Researcher: The target is an MmcQ/YjbR family DNA-binding protein from Actinomycetota.

Target sequence: MVQHDDDVPDELVEPLREICMGLPGVYEEQAWIGTRWRVRGRTFAHVLCIEPDHDIVYTRVAGGGRTEPLPLLTFRAPPDDLAALVSAGPPYFKGSWGRDVVVLVLPDDDVDWTEIAELVTESYCVLAPKKLVAQVRRPS

Starting nanobody sequence: EVQLVESGGGLVQPGRSLTLSCAASGFTSPPYASGWYRQAPGKQRELVAAILDEITKYADSVKGRFTISRDNAKNSIYLQMNSLRPEDTALYYCAAQGSDDDQAYWGQGTQVTVSS

Co-folded model of the target and the binder:
Amino acid sequence: MVQHDDDVPDELVEPLREICMGLPGVYEEQAWIGTRWRVRGRTFAHVLCIEPDHDIVYTRVAGGGRTEPLPLLTFRAPPDDLAALVSAGPPYFKGSWGRDVVVLVLPDDDVDWTEIAELVTESYCVLAPKKLVAQVRRPS
Amino acid sequence: EVQLVESGGGLVQPGRSLTLSCAASGFTSPPYASGWYRQAPGKQRELVAAILDEITKYADSVKGRFTISRDNAKNSIYLQMNSLRPEDTALYYCAAQGSDDDQAYWGQGTQVTVSS
């Protein structure tokens, strides 16, 4: 068994788990970095933390002066949503892998869990089989 | 078909350095995550280093000594191993997770032996 630690705070993981596990056929795994939620072997949501002194685009734009790990949420978006989110700029970024991945830098306080649920649910619907998608209740 | 081929292993004395290379082929898009694992005899396979986008993570036992890097133009990932110790002796595996198929791929491994 391959084992590794991550340091994603429970206050982020637990609401994401609740949102993701409410969708049909979802399971949670420890990723190589962070925690991911999958349907039929596809990852639709992934949360991870990075060290604030790690000199990359996310820490330079959203994490300047920060001493705590910076949490990131990645998810898939349909083409129109992808274009809109990336065009809006930080805290949204285009992921450098795949054609439809968005990276969101999560705020320290006052996470908008309604918005997160909408984004994650749409990501699920991009990837899941049609029969499972038909069972999904969209957040309002 | 996707293939990962490791190279650069060998027998070295403690305190010396090695660079492992992993050549990837057959991916239609660059992998979203890549990593190095190792397995010593009688031990479980353990993560040594991972890279996702530009984000890196290391096992505590190798922090400050090992560096993972990626060159997408060459479809290659590397592990620079400095200040090697006998405890680093293991079979080292390259691993990648495909962007389009979400599948994990593994190389056959390259042996690193650190002994005086």

Modeller: All structures and binding changes here are computed rather than measured, reflecting how a prediction rates each variant's interface.

Researcher: The first mutant is D100E, in the binder's CDR3, where D100 hydrogen bonds through its backbone to target R42. What does a longer acid do?

Modeller: Computed binding is essentially unchanged, so the starting design remains the baseline. E100 makes the same bond to target R42, and a backbone contact probably cares little about side chain length.

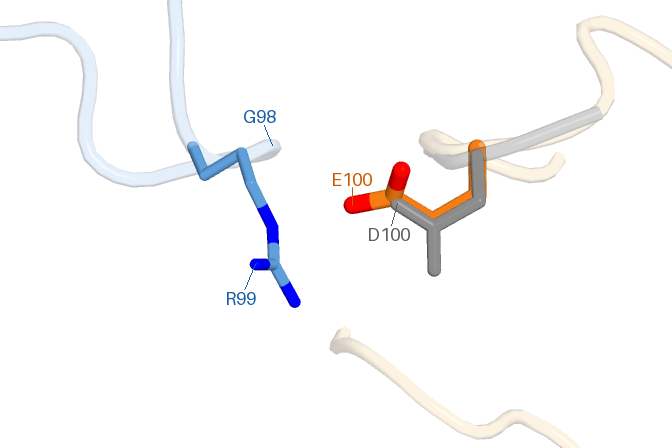
Binder mutation D100E near target G98 and R99, with the old side chain gray, the new one orange and target residues blue. Here and below, any dashes link polar atoms that lie close in one sampled model; the discussion ignores those that don't recur across predictions.

Researcher: What about T56D? Binder T56, in CDR2, only grazes target H54.

Modeller: It ranks about the same and is not kept. D56 brushes target I33, and elsewhere binder D100 gains a salt bridge to target R99. Neither side chain at position 56 seems to engage the target enough to matter.

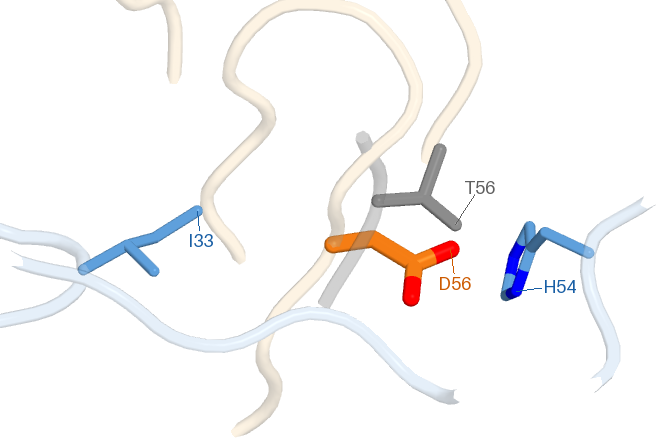
Binder mutation T56D with target I33 and H54.

Researcher: In CDR1, binder Y32 rests against W97 in a target loop. How does Y32M fare?

Modeller: The modelled interaction gets stronger, and this mutant becomes the baseline. M32 still lies against target W97, which now also meets binder S99, while binder K57 gains a salt bridge to target D6. Methionine is hydrophobic but slimmer and more flexible than tyrosine, so it may let the neighboring loops settle more closely around the tryptophan.

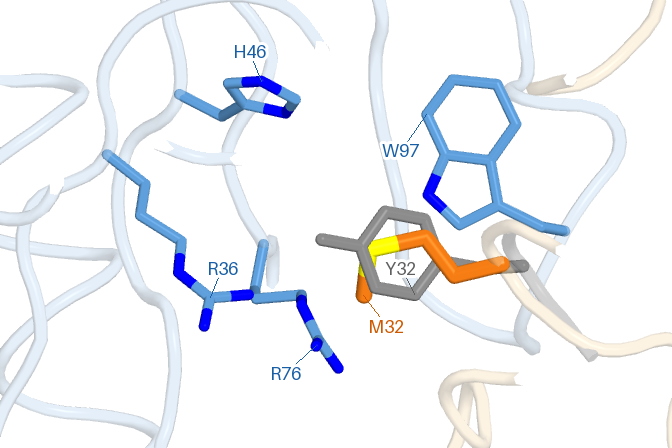
Binder mutation Y32M with target R36, H46, R76 and W97.

Researcher: What happens with L52R/D102N? Binder L52, in CDR2, contacts target W97. Binder D102, in CDR3, forms salt bridges with target R42 and R76, hydrogen bonds to T43, and reaches R38 with a backbone hydrogen bond.

Modeller: This is expected to be a far weaker binder, and the baseline stays. The mutant cannot be placed reliably on the target, so there are no new contacts to interpret. Adding a positive charge at a hydrophobic contact and removing a negative one beside arginines could both hurt, but their effects cannot be separated here.

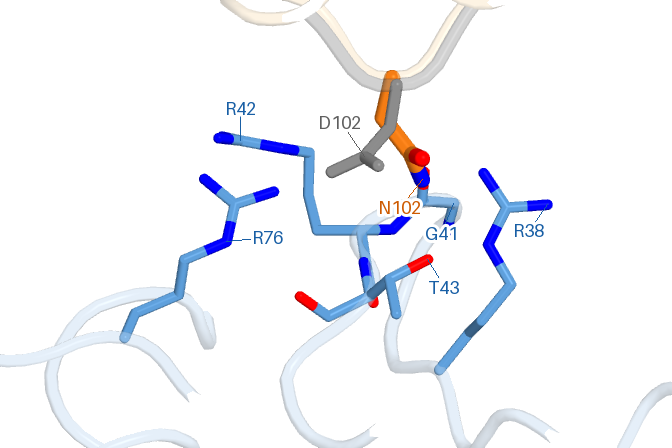
Binder mutation D102N, with the mutant laid onto the earlier design's pose, beside target R38, G41, R42, T43 and R76.

Researcher: And D102Y alone, replacing that same aspartate among target R38, R42, T43 and R76?

Modeller: Computed binding goes down, so D102 is retained. The tyrosine lies against target R38, R42 and T43 and hydrogen bonds to R76, but cannot form salt bridges. Binder E54 and T56 gain hydrogen bonds to target H54, while binder K57 loses target D6 and binder S99 loses target W97. The likely lesson is that a neutral ring suits this arginine-rich patch less well than an acid.

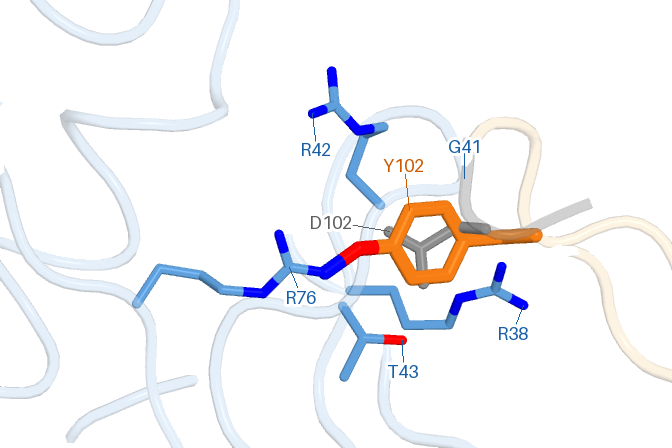
Binder mutation D102Y with target R38, G41, R42, T43 and R76.

Researcher: What does D100E do now that Y32M is in place? Binder D100 still has its backbone bond to target R42.

Modeller: Again the ranking hardly moves, and the baseline holds. E100 keeps that bond and adds a salt bridge to target R99, and the backbone of binder E54 bonds to target H54. An added ion pair need not help, perhaps because its charges already interact well with water.

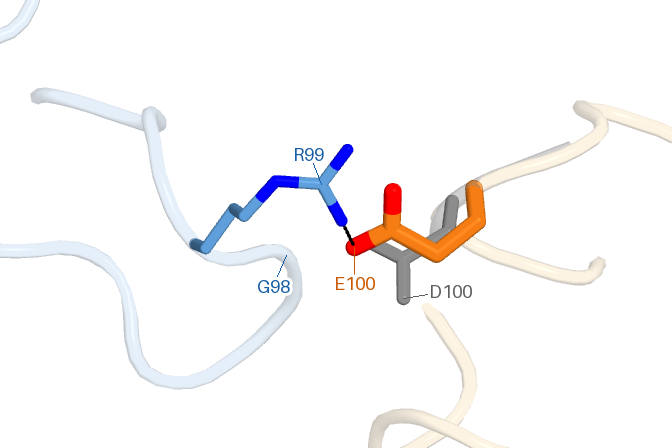
Binder mutation D100E, on the Y32M background, with target G98 and R99.

Researcher: Binder D53, in CDR2, hydrogen bonds to target S96 and sits against W97. What is predicted for D53T?

Modeller: It is predicted to weaken binding and is dropped. T53 keeps both the bond to target S96 and the contact with W97, so the contacts do not explain the decline.

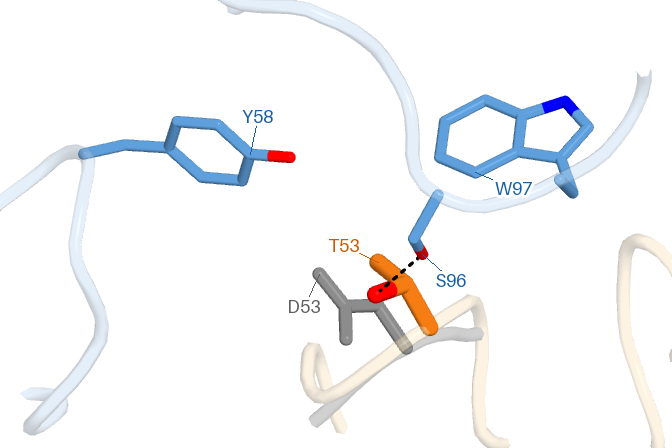
Binder mutation D53T with target Y58, S96 and W97.

Researcher: How about K57V/Q97L? Binder K57, in CDR2, forms a salt bridge with target D6, touches I33 and hydrogen bonds to the backbone of W32. Binder Q97, in CDR3, lies against target W32 and hydrogen bonds to R36.

Modeller: The pair ranks worse, and neither mutation is carried forward. V57 still touches target I33 and L97 still touches target W32, but the salt bridge and hydrogen bonds are gone. Lysine and glutamine each offer a carbon stem for packing and a polar tip for bonding. Losing the tips is a plausible cost, though either mutation could account for most of it.

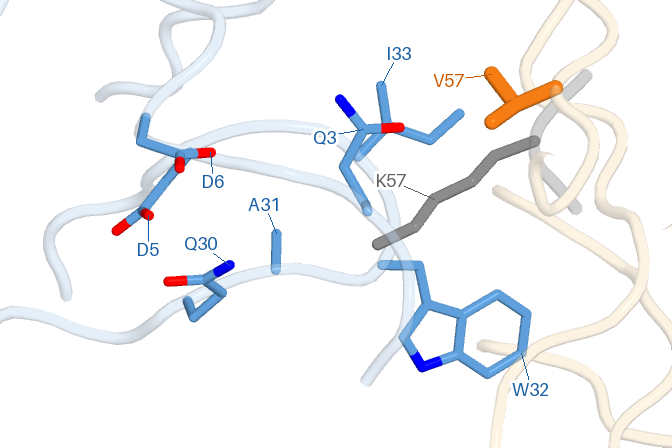
Binder mutation K57V with nearby target residues including D6, W32 and I33.

Researcher: Next is A33Y/D53G. Binder A33, in CDR1, touches target W32, and binder D53 has its contacts with target S96 and W97. How does that compare?

Modeller: It is predicted to strengthen binding, making Y32M/A33Y/D53G the baseline. The binder shifts on the target. Y33 packs against target A31, W32 and H46 and hydrogen bonds to H46, while G53 only skims target S96 and W97. Binder I55 reaches target Y58, and the backbones of binder E54 and T56 bond to target H54.

Some contacts go: binder Y37 loses its hydrogen bond to target W32, binder S99 leaves target W97, and binder D100 loses its backbone bond to target R42. Tyrosine may fill space that alanine leaves empty, and glycine may let CDR2 adjust, but neither can be credited alone.

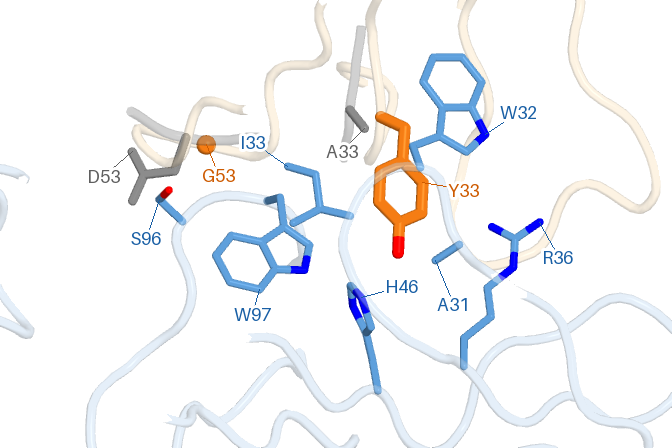
Binder mutations A33Y/D53G with target A31, W32, I33, R36, H46, S96 and W97.

Researcher: Binder I55, in CDR2, now nestles among target L48, I50, Y58 and W97. What does I55F do?

Modeller: The modelled interaction gets weaker, so isoleucine stays. F55 contacts target I50, I56, Y58 and L72. Binder L52 picks up target L48 and binder E54 trades its backbone bond to target H54 for a bond to Y58, while binder A50 loses target W32 and I33. The ring finds hydrophobic partners, but its bulk probably disturbs how the rest of the loop sits.

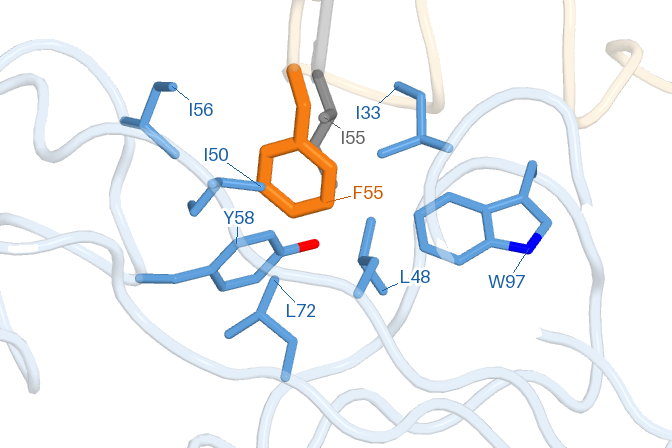
Binder mutation I55F with target I33, L48, I50, I56, Y58, L72 and W97.

Researcher: In this baseline, binder S99 in CDR3 hydrogen bonds through its backbone to T43 in a target strand. What about S99G?

Modeller: It ranks worse and is set aside. G99 has only glancing contact with target R38, G41, R42 and T43, and the bonds to T43 disappear. Binder Y37 regains its bond to target W32, and binder D102 gains a salt bridge to target R38 but approaches the like-charged target E29. Glycine has the same backbone bonding groups as serine, so its extra flexibility may be what loosens the pairing.

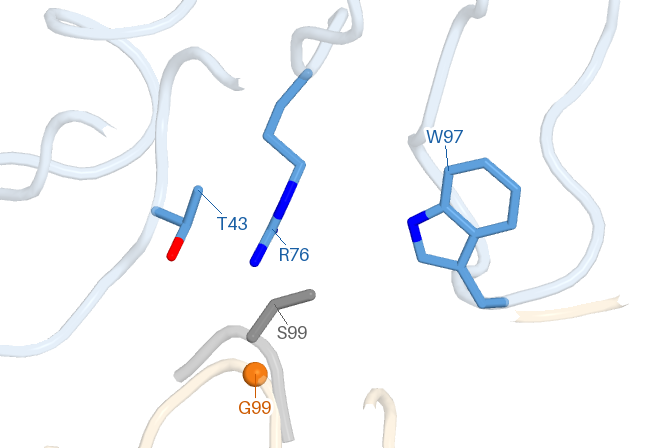
Binder mutation S99G with target T43, R76 and W97.

Researcher: Binder L52 still leans on target W97. How does L52I come out?

Modeller: Computed binding stays about level, and the baseline keeps leucine. I52 holds the contact with target W97 and adds one with I33. The position appears to accept either branching pattern in a hydrophobic side chain of this size.

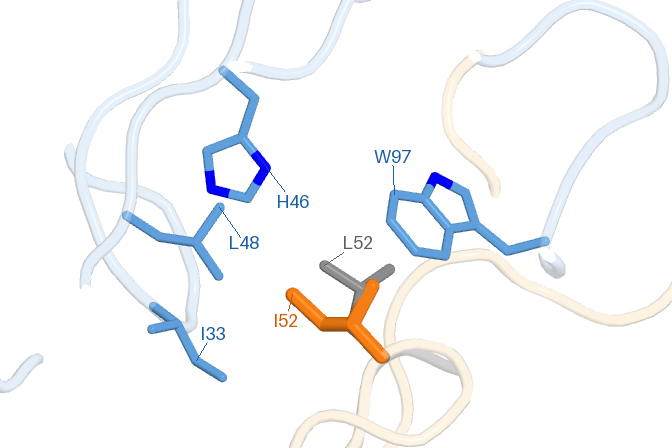
Binder mutation L52I with target I33, H46, L48 and W97.

Researcher: And S34I? Binder S34, in CDR1, scarcely reaches target W32.

Modeller: That mutant is expected to be a weaker binder, so serine remains. I34 is just as marginal against target W32, and binder Y37 even recovers its hydrogen bond to that tryptophan. The contacts offer no clear reason for the loss.

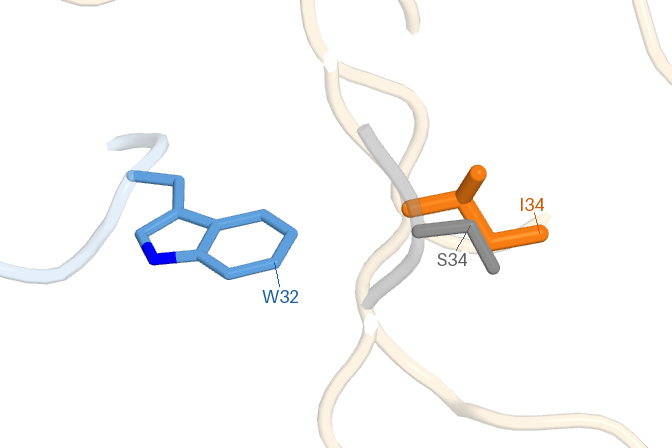
Binder mutation S34I with target W32.

Researcher: What about I55Y, at the binder isoleucine surrounded by target L48, I50, Y58 and W97?

Modeller: Computed binding goes down sharply, and the baseline is unchanged. Y55 lies against target I33, I50, H54 and I56, giving up L48, Y58 and W97. Binder Y33 also loses target A31 and H46, including its hydrogen bond. Together with I55F, this suggests that an aromatic ring fits the site poorly, with tyrosine's polar hydroxyl perhaps making it harder still to bury.

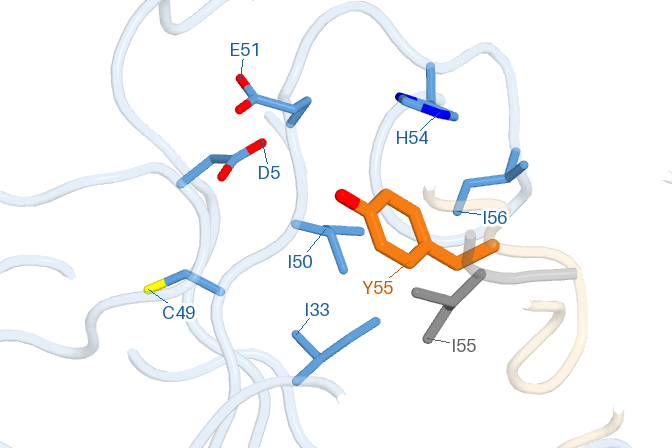
Binder mutation I55Y with nearby target residues including I33, I50, H54 and I56.

Researcher: In the current pose, binder D102 only brushes target R38 and G41. What does D102E do?

Modeller: The modelled interaction gets stronger, and the mutation joins the baseline. E102 packs against target G41 and hydrogen bonds through its backbone to R38. Binder A50 loses contact with target W32, and binder E54 loses its backbone bond to target H54. The longer side chain may seat CDR3 better while keeping a negative charge near the arginines, although E102 itself forms no salt bridge.

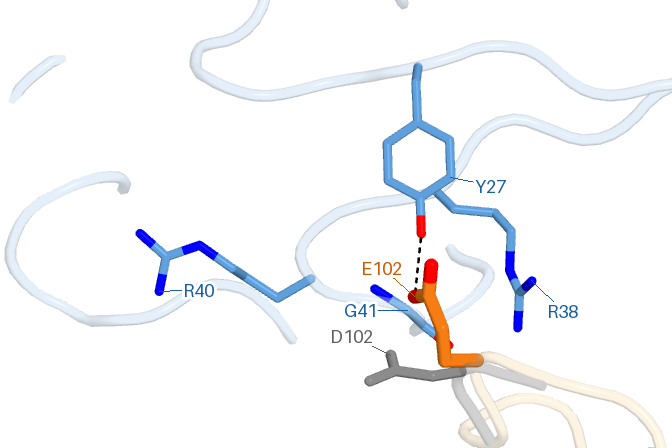
Binder mutation D102E with target Y27, R38, R40 and G41.

Researcher: Which design is the best overall?

Modeller: Y32M/A33Y/D53G/D102E, which ranks far better than the starting nanobody and has a confidently predicted interface.

Its sequence is: EVQLVESGGGLVQPGRSLTLSCAASGFTSPPMYSGWYRQAPGKQRELVAAILGEITKYADSVKGRFTISRDNAKNSIYLQMNSLRPEDTALYYCAAQGSDDEQAYWGQGTQVTVSS

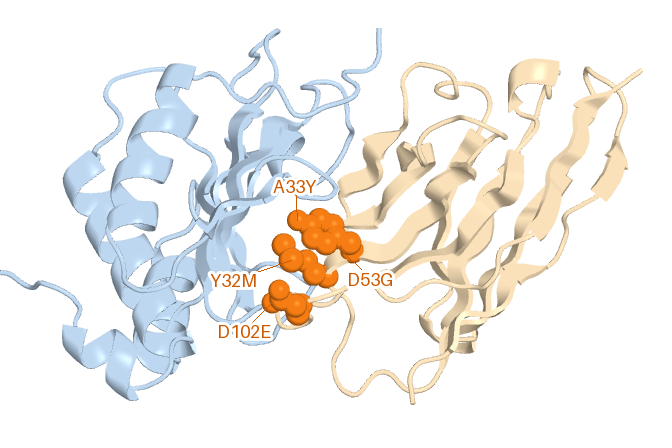
The whole final complex, with the target pale blue, the binder pale orange and the side chains changed by Y32M/A33Y/D53G/D102E as orange spheres.

Researcher: So what does this target want from a binder?

Modeller: The predictions favor close packing around target W32 and W97. Binder Y33, Y37, L47, A95 and Q97 surround the first, while binder M32 and L52 cover the second. In the binder, methionine is preferred to tyrosine at 32, and leucine or isoleucine serves at 52. Tyrosine at 33, which also bonds to target H46, is favored in combination with glycine at 53. Binder position 55, facing target I50 and Y58, does best with the compact isoleucine.

Toward the target's arginines, the predictions favor an acidic CDR3 that can bond through its backbone. In the final design, binder D100 forms salt bridges with target R42 and R76, binder S99 pairs with target T43, and the backbones of binder D101 and E102 bond to target R38, with glutamate preferred to aspartate at 102.

The binder changes they disfavor are aromatic rings at 55, tyrosine at 102, glycine at 99, threonine at 53 and isoleucine at 34. They also argue against removing the polar tips of K57 and Q97 together, and strongly against combining arginine at 52 with neutral asparagine at 102.